Substitutions in a minibinder against a putative nickel-responsive regulator

The starting design is a 65-residue helical minibinder that lies across a sheet and neighbouring helices of its target, a putative nickel-responsive regulator from Halobacteria.

Target sequence: MSDDIDRISLTLPSSMVDRLDGIVDDWEYDSRSEAVRDSLRDFFADYEWETGGDARHHGTIVIVHDHHVDGIADDLQTVQHEMAEAITSVQHIHLSHDTCMETLVVEGSAGDITELANRLRALSGVQQVKVVVVDE

Starting binder: NPISGYDAEEVLASAERMAERYPGDLTVLQAIYGILEVLPDQLADPKPVRRFKRRVRRRIYRALQ

In silico complex, binder last:
Amino acid sequence: MSDDIDRISLTLPSSMVDRLDGIVDDWEYDSRSEAVRDSLRDFFADYEWETGGDARHHGTIVIVHDHHVDGIADDLQTVQHEMAEAITSVQHIHLSHDTCMETLVVEGSAGDITELANRLRALSGVQQVKVVVVDE
Amino acid sequence: NPISGYDAEEVLASAERMAERYPGDLTVLQAIYGILEVLPDQLADPKPVRRFKRRVRRRIYRALQ
């Protein structure tokens, strides 16, 4: 291993350990430790998101929209242009005749990413906006 | 579905090829990770997608350091 490893011991309710083991199996984790590390990364990201001020985050905003709604393409382009400093790249995917998906690769403060996501959520024709943070 | 060329199975296969072709490219990996967040809802068996998503997540973490 190239990283320092500490060993810790925890005491948990048996039902919680059973639930953990069920997820380890169902989601095909290699070990309890892998599942716990993913859980802790999410926990740290939530903490940093809520408290972090200017901390820089990496993530993806996934947008699902009805492309038949008048003005949706122009509205999406306007928001992306105005928030361009937070956006590294954009990918467009047709899901069906009526529905498209964009992925916006983003980097910025929690405030900037939240503002971008909220502006997208407010657009007529946008059906879903998911913010996926992928920080260490 | 008249877009079977872009259905969830083909999107997954394309994402797998891109991850192999660009294994350390942060922009590519982040885009794939986002796609994989929505993709399980459209598959009969989402378990292979979740495993792939975890591999992509680990590569993103390595690229960020």

Binder helix 2 covers the sheet with Q30, Y33, I35, E37 and V38, meeting largely nonpolar target residues such as V62, I93, V105 and V132. Helix 4 pairs basic side chains with the target's D26, E28, E34 and D42, and sets its own Y61 against target R41 and V134. Nothing here is measured: the structures are computed, and each outcome reflects how favorably the predicted interface is judged. Substitutions always refer to the binder.

1. R51->D + Y61->N leaves predicted affinity about where it starts. Position 51 trades a salt bridge with target E28 for a hydrogen bond to target W27, close to the like-charged target D26. N61 gives up the tyrosine's broad packing but hydrogen bonds to target D38. Gains may offset losses, and the starting design remains the current lead.

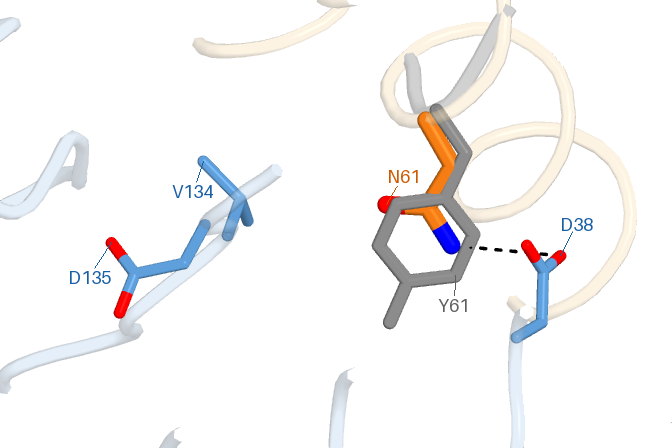
Y61->N near target D38, V134 and D135, with the old binder laid onto the new pose (old side chain gray, new orange, target residues blue). Throughout, dashed lines are the polar contacts of just the one model drawn; the text counts only contacts that most of the models share.

2. M18->A + A31->T comes out level in the prediction and is not kept. Neither residue at 18 has a steady contact with the target. Threonine at 31 reaches target Q91 and T103, which alanine only grazes, but the pair shows no net benefit.

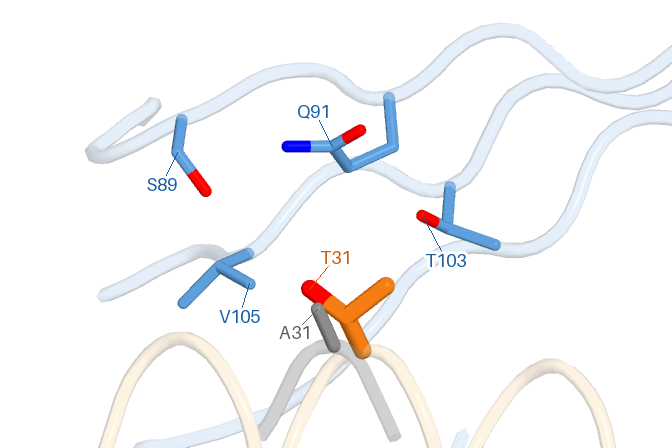
A31->T beside target S89, Q91, T103 and V105.

3. With E10->R, predicted affinity increases. The glutamate in helix 1 has no lasting target contact, whereas arginine hydrogen bonds to the backbone of target H94 and L95. Its length and ability to donate hydrogen bonds probably suit these backbone carbonyls. Binder P2 also settles against target V64 and Q127. This mutant becomes the current lead.

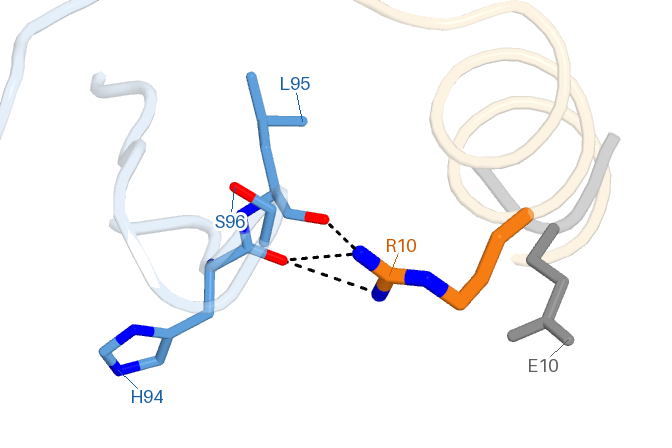
E10->R near target H94, L95 and S96, with the old binder laid onto the new pose.

4. D7->A + A31->T comes out ahead in the prediction, and both are carried forward. A7 rests against target L95, which aspartate hardly reaches, and T31 again meets target Q91 and T103. A methyl group plausibly suits the leucine better than a charge does, although neither substitution is tested alone.

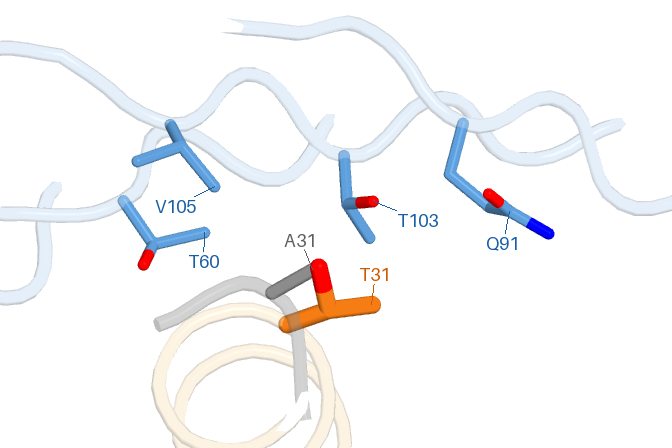
A31->T among target T60, Q91, T103 and V105.

5. E37->A makes little difference to predicted affinity, so the current lead stands. Glutamate lies against target V132, while alanine touches target K130 instead. The acidic side chain appears dispensable here.

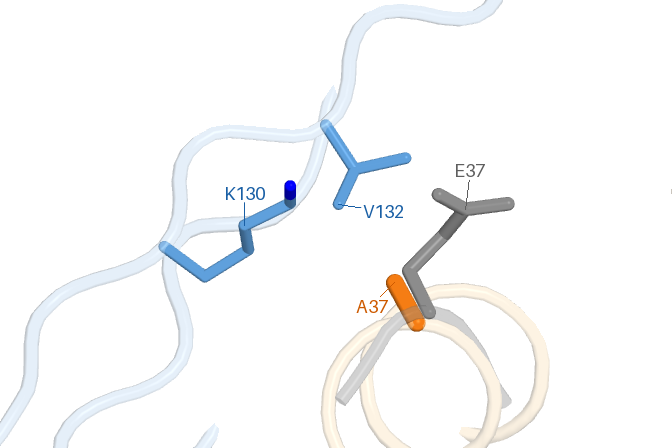
E37->A with target K130 and V132.

6. For R58->M + Q65->S, predicted affinity is essentially unchanged, and neither is adopted. Methionine loses the salt bridge to target E34 and the contact with target Y29, while position 65 only brushes the target in either form. That salt bridge seems not to be essential.

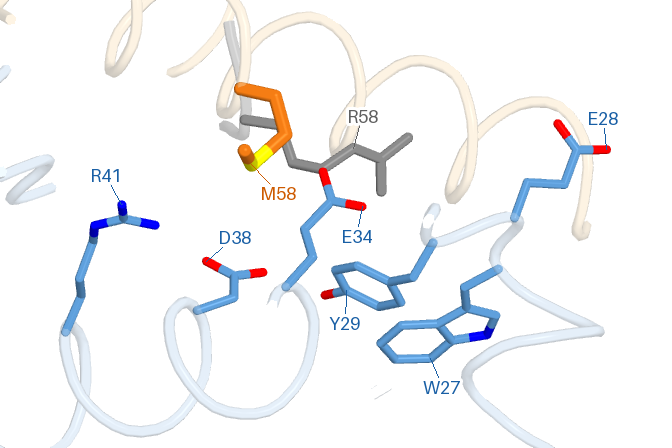
R58->M near target Y29, E34 and R41.

7. Predicted affinity decreases with Y33->E + Y61->R, and the pair is dropped. E33 still touches target V132 but loses target V134. R61 also loses that valine, along with a hydrogen bond to target D42, and puts positive charge beside target R41. Lost aromatic packing and charge repulsion could both contribute.

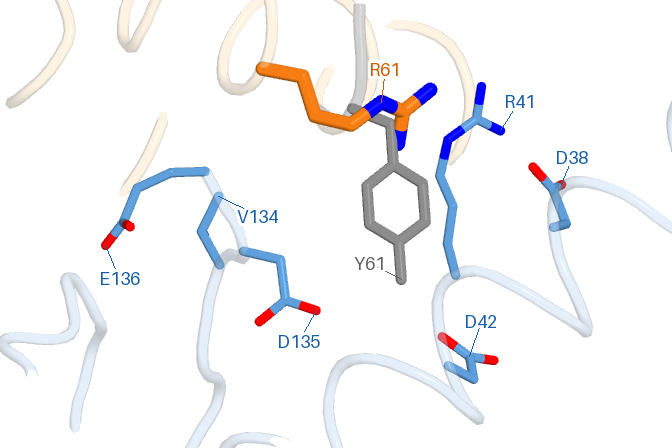
Y61->R amid target R41, D42 and V134.

8. I35->Y + E37->W comes out far behind in the prediction and is discarded. In the current lead, I35 sits against target I93 and T103, and E37 against target V132. The mutant cannot be placed reliably, so crowding of the sheet by the large rings is only a guess.

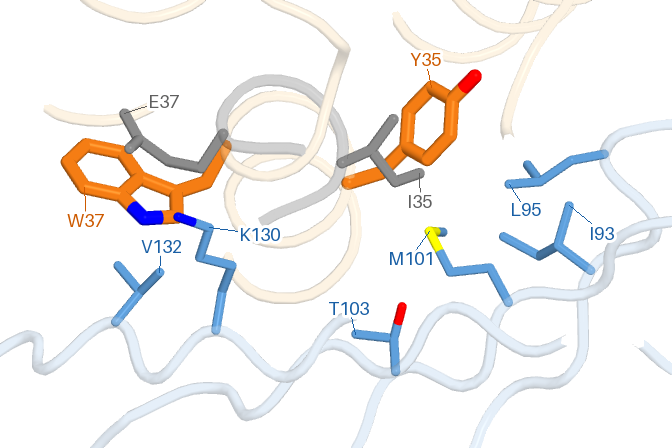
I35->Y + E37->W with target I93, T103, K130 and V132.

9. I3->V + R50->E sharply decreases predicted affinity and is not retained. The shorter valine keeps target L95 but no longer reaches target V64, and E50 barely meets target W27, where arginine rests. Binder R10 and Y61 also lose hydrogen bonds. Poorer nonpolar coverage or an added acid near an acidic surface might be responsible.

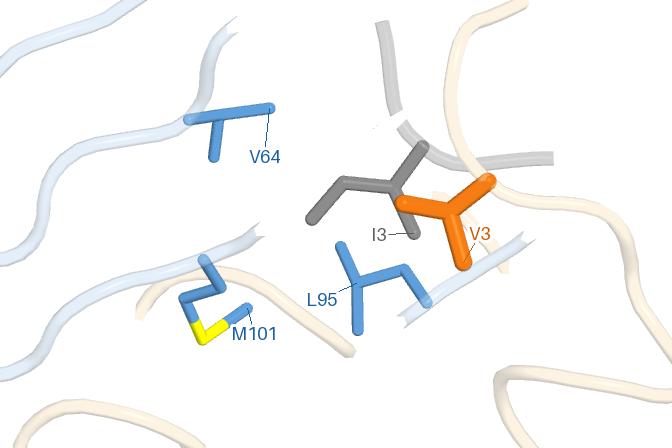
I3->V beside target V64, L95 and M101.

10. Q30->L + R57->K increases predicted affinity and becomes the current lead. Leucine replaces a hydrogen bond to the backbone of target G59 with packing, while keeping the contact with target V105 and its own backbone hydrogen bond to target T60. K57 preserves the salt bridge to target D42. Leucine may suit this nonpolar spot better, but the credit belongs to the pair.

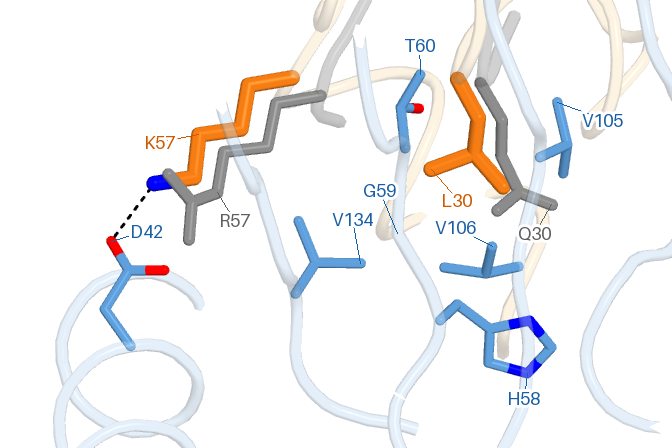
Q30->L + R57->K with target D42, G59, T60 and V105.

11. Q42->H ties with the current lead in the prediction and is left out. This binder position is in helix 3, where neither side chain makes steady contact with the target, consistent with a neutral result.

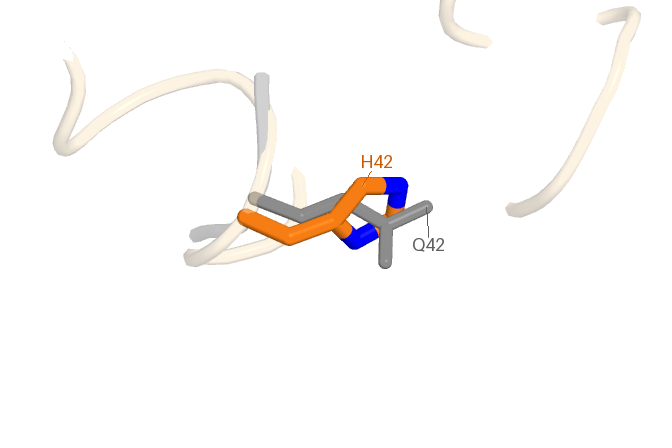
Q42->H, with no target residue close enough to draw.

12. Y33->L + R51->K comes out behind in the prediction, leaving the current lead in place. L33 still contacts target V132. K51 keeps the salt bridge to target D26 but loses arginine's hydrogen bond to that residue's backbone. Together with mutant 7, this suggests a preference for tyrosine at 33, though both mutants carry a second substitution.

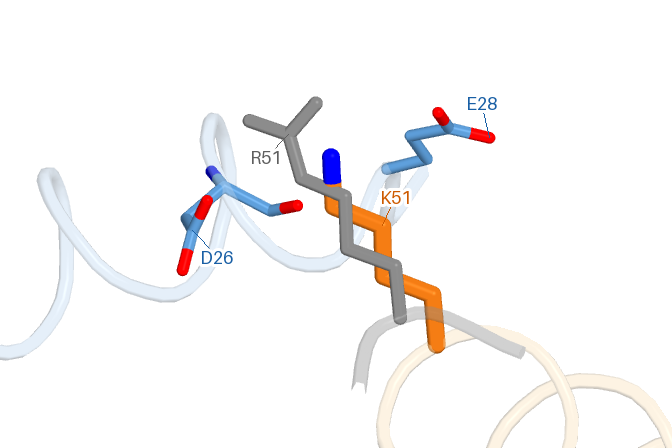
R51->K near target D26 and E28.

13. With V38->K + R62->Y, predicted affinity decreases steeply, and neither is kept. In the current lead, V38 nestles among target V62, Q128 and K130, while R62 pairs with target D30 and E34. The mutant has no dependable pose. A lysine forced between valine and another lysine could be costly, as could removing the salt bridges.

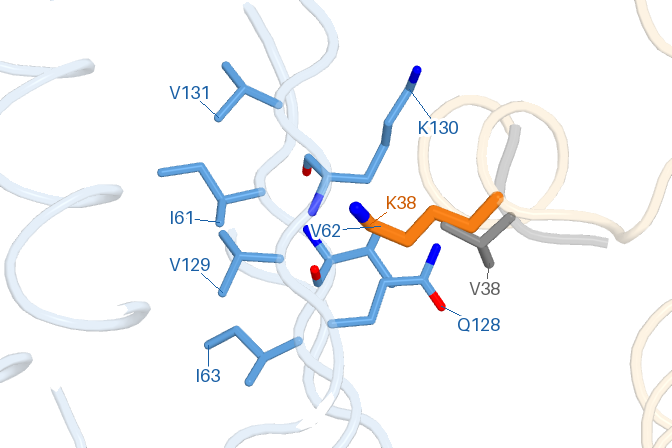
V38->K laid onto the earlier design's pose, near target V62, Q128 and K130.

14. E37->R + I60->R falls far behind in the prediction and is set aside. Beforehand, E37 touches target K130 and V132, and I60 skims target V134. Repulsion from the lysine or a charge beside nonpolar surface might explain the result, but the mutant's placement is too uncertain to tell.

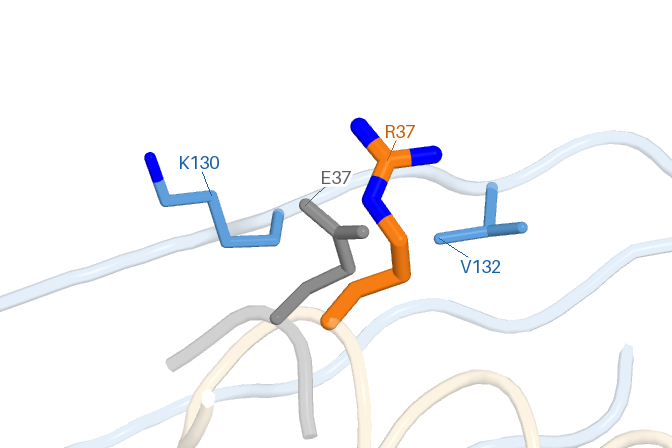
E37->R with target K130 and V132.

15. E37->A + K53->R comes out ahead in the prediction and takes over as the current lead. A37 keeps contact with target K130 and loses target V132, while position 53 has no steady partner before or after. The contacts do not explain the gain. E37->A alone is neutral in mutant 5, but on an earlier background, so K53->R cannot simply take the credit.

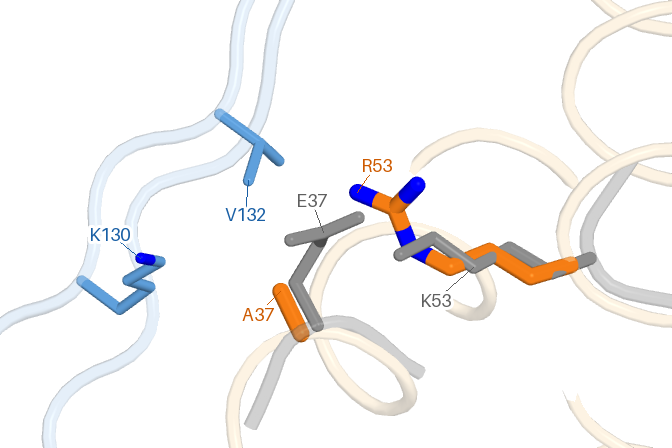
E37->A + K53->R, shown with target K130 and V132.

16. I60->V + Q65->F brings a large decrease in predicted affinity and is rejected. V60 sits more firmly against target V134, and F65 adds target E136 to the existing contact with target R41, while binder P2 loses target Q128. These modest shifts do not account for so large a drop.

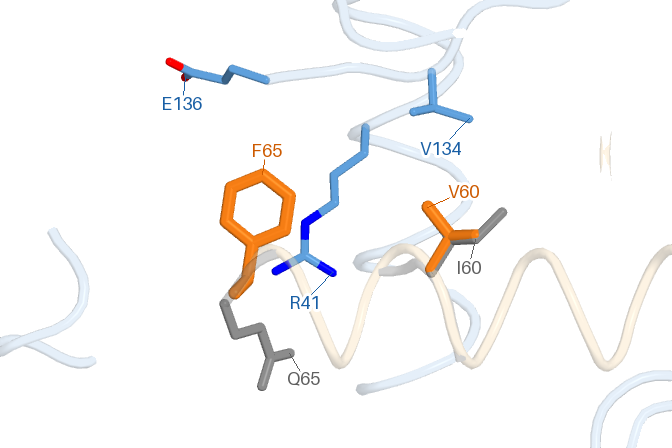
I60->V + Q65->F near target R41, V134 and E136.

The best design overall is mutant 15, which comes out far ahead of the start in the prediction and has a confidently modelled interface. It carries D7->A + E10->R + Q30->L + A31->T + E37->A + K53->R + R57->K.

Final binder: NPISGYAAERVLASAERMAERYPGDLTVLLTIYGILAVLPDQLADPKPVRRFRRRVKRRIYRALQ

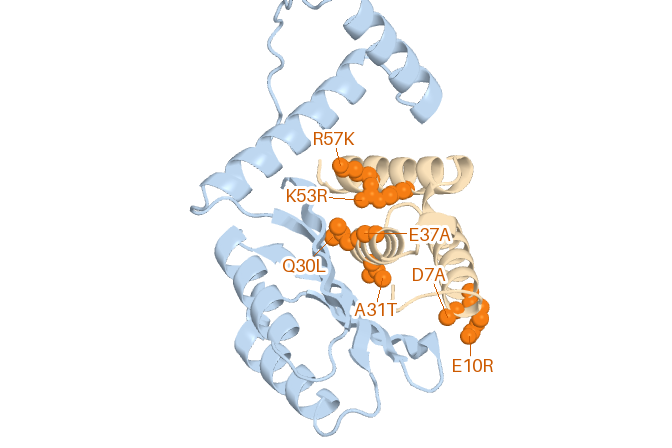
The whole final complex, with the target pale blue, the binder pale orange and side chains that differ from the start as orange spheres.

Against the target's sheet, the predictions favor mostly nonpolar side chains of modest size. Binder P2, I3 and A7 cover target V64 and L95, while binder L30, T31, I35, A37 and V38 cover target V62, T103, V105 and K130. Tyrosines at binder 33 and 61 meet target V132 and V134, although one mutant tolerates asparagine at 61. Arginine is favored over glutamate at binder 10, even though its hydrogen bonds are not among the final design's steady contacts.

Facing the target's acidic helices and loop, the predictions favor a basic helix 4, with binder R51 at target D26, K57 at target D42, and R62 at target D30 and E34. Not every charge is needed, since mutants lacking R51 or R58 can come out level.

The changes to avoid are known only from pairs: large rings at binder 35 and 37, positive charge at 37, 38, 60 or 61, replacement of Y33 or R62, valine at 3 with an acid at 50, and valine at 60 with phenylalanine at 65.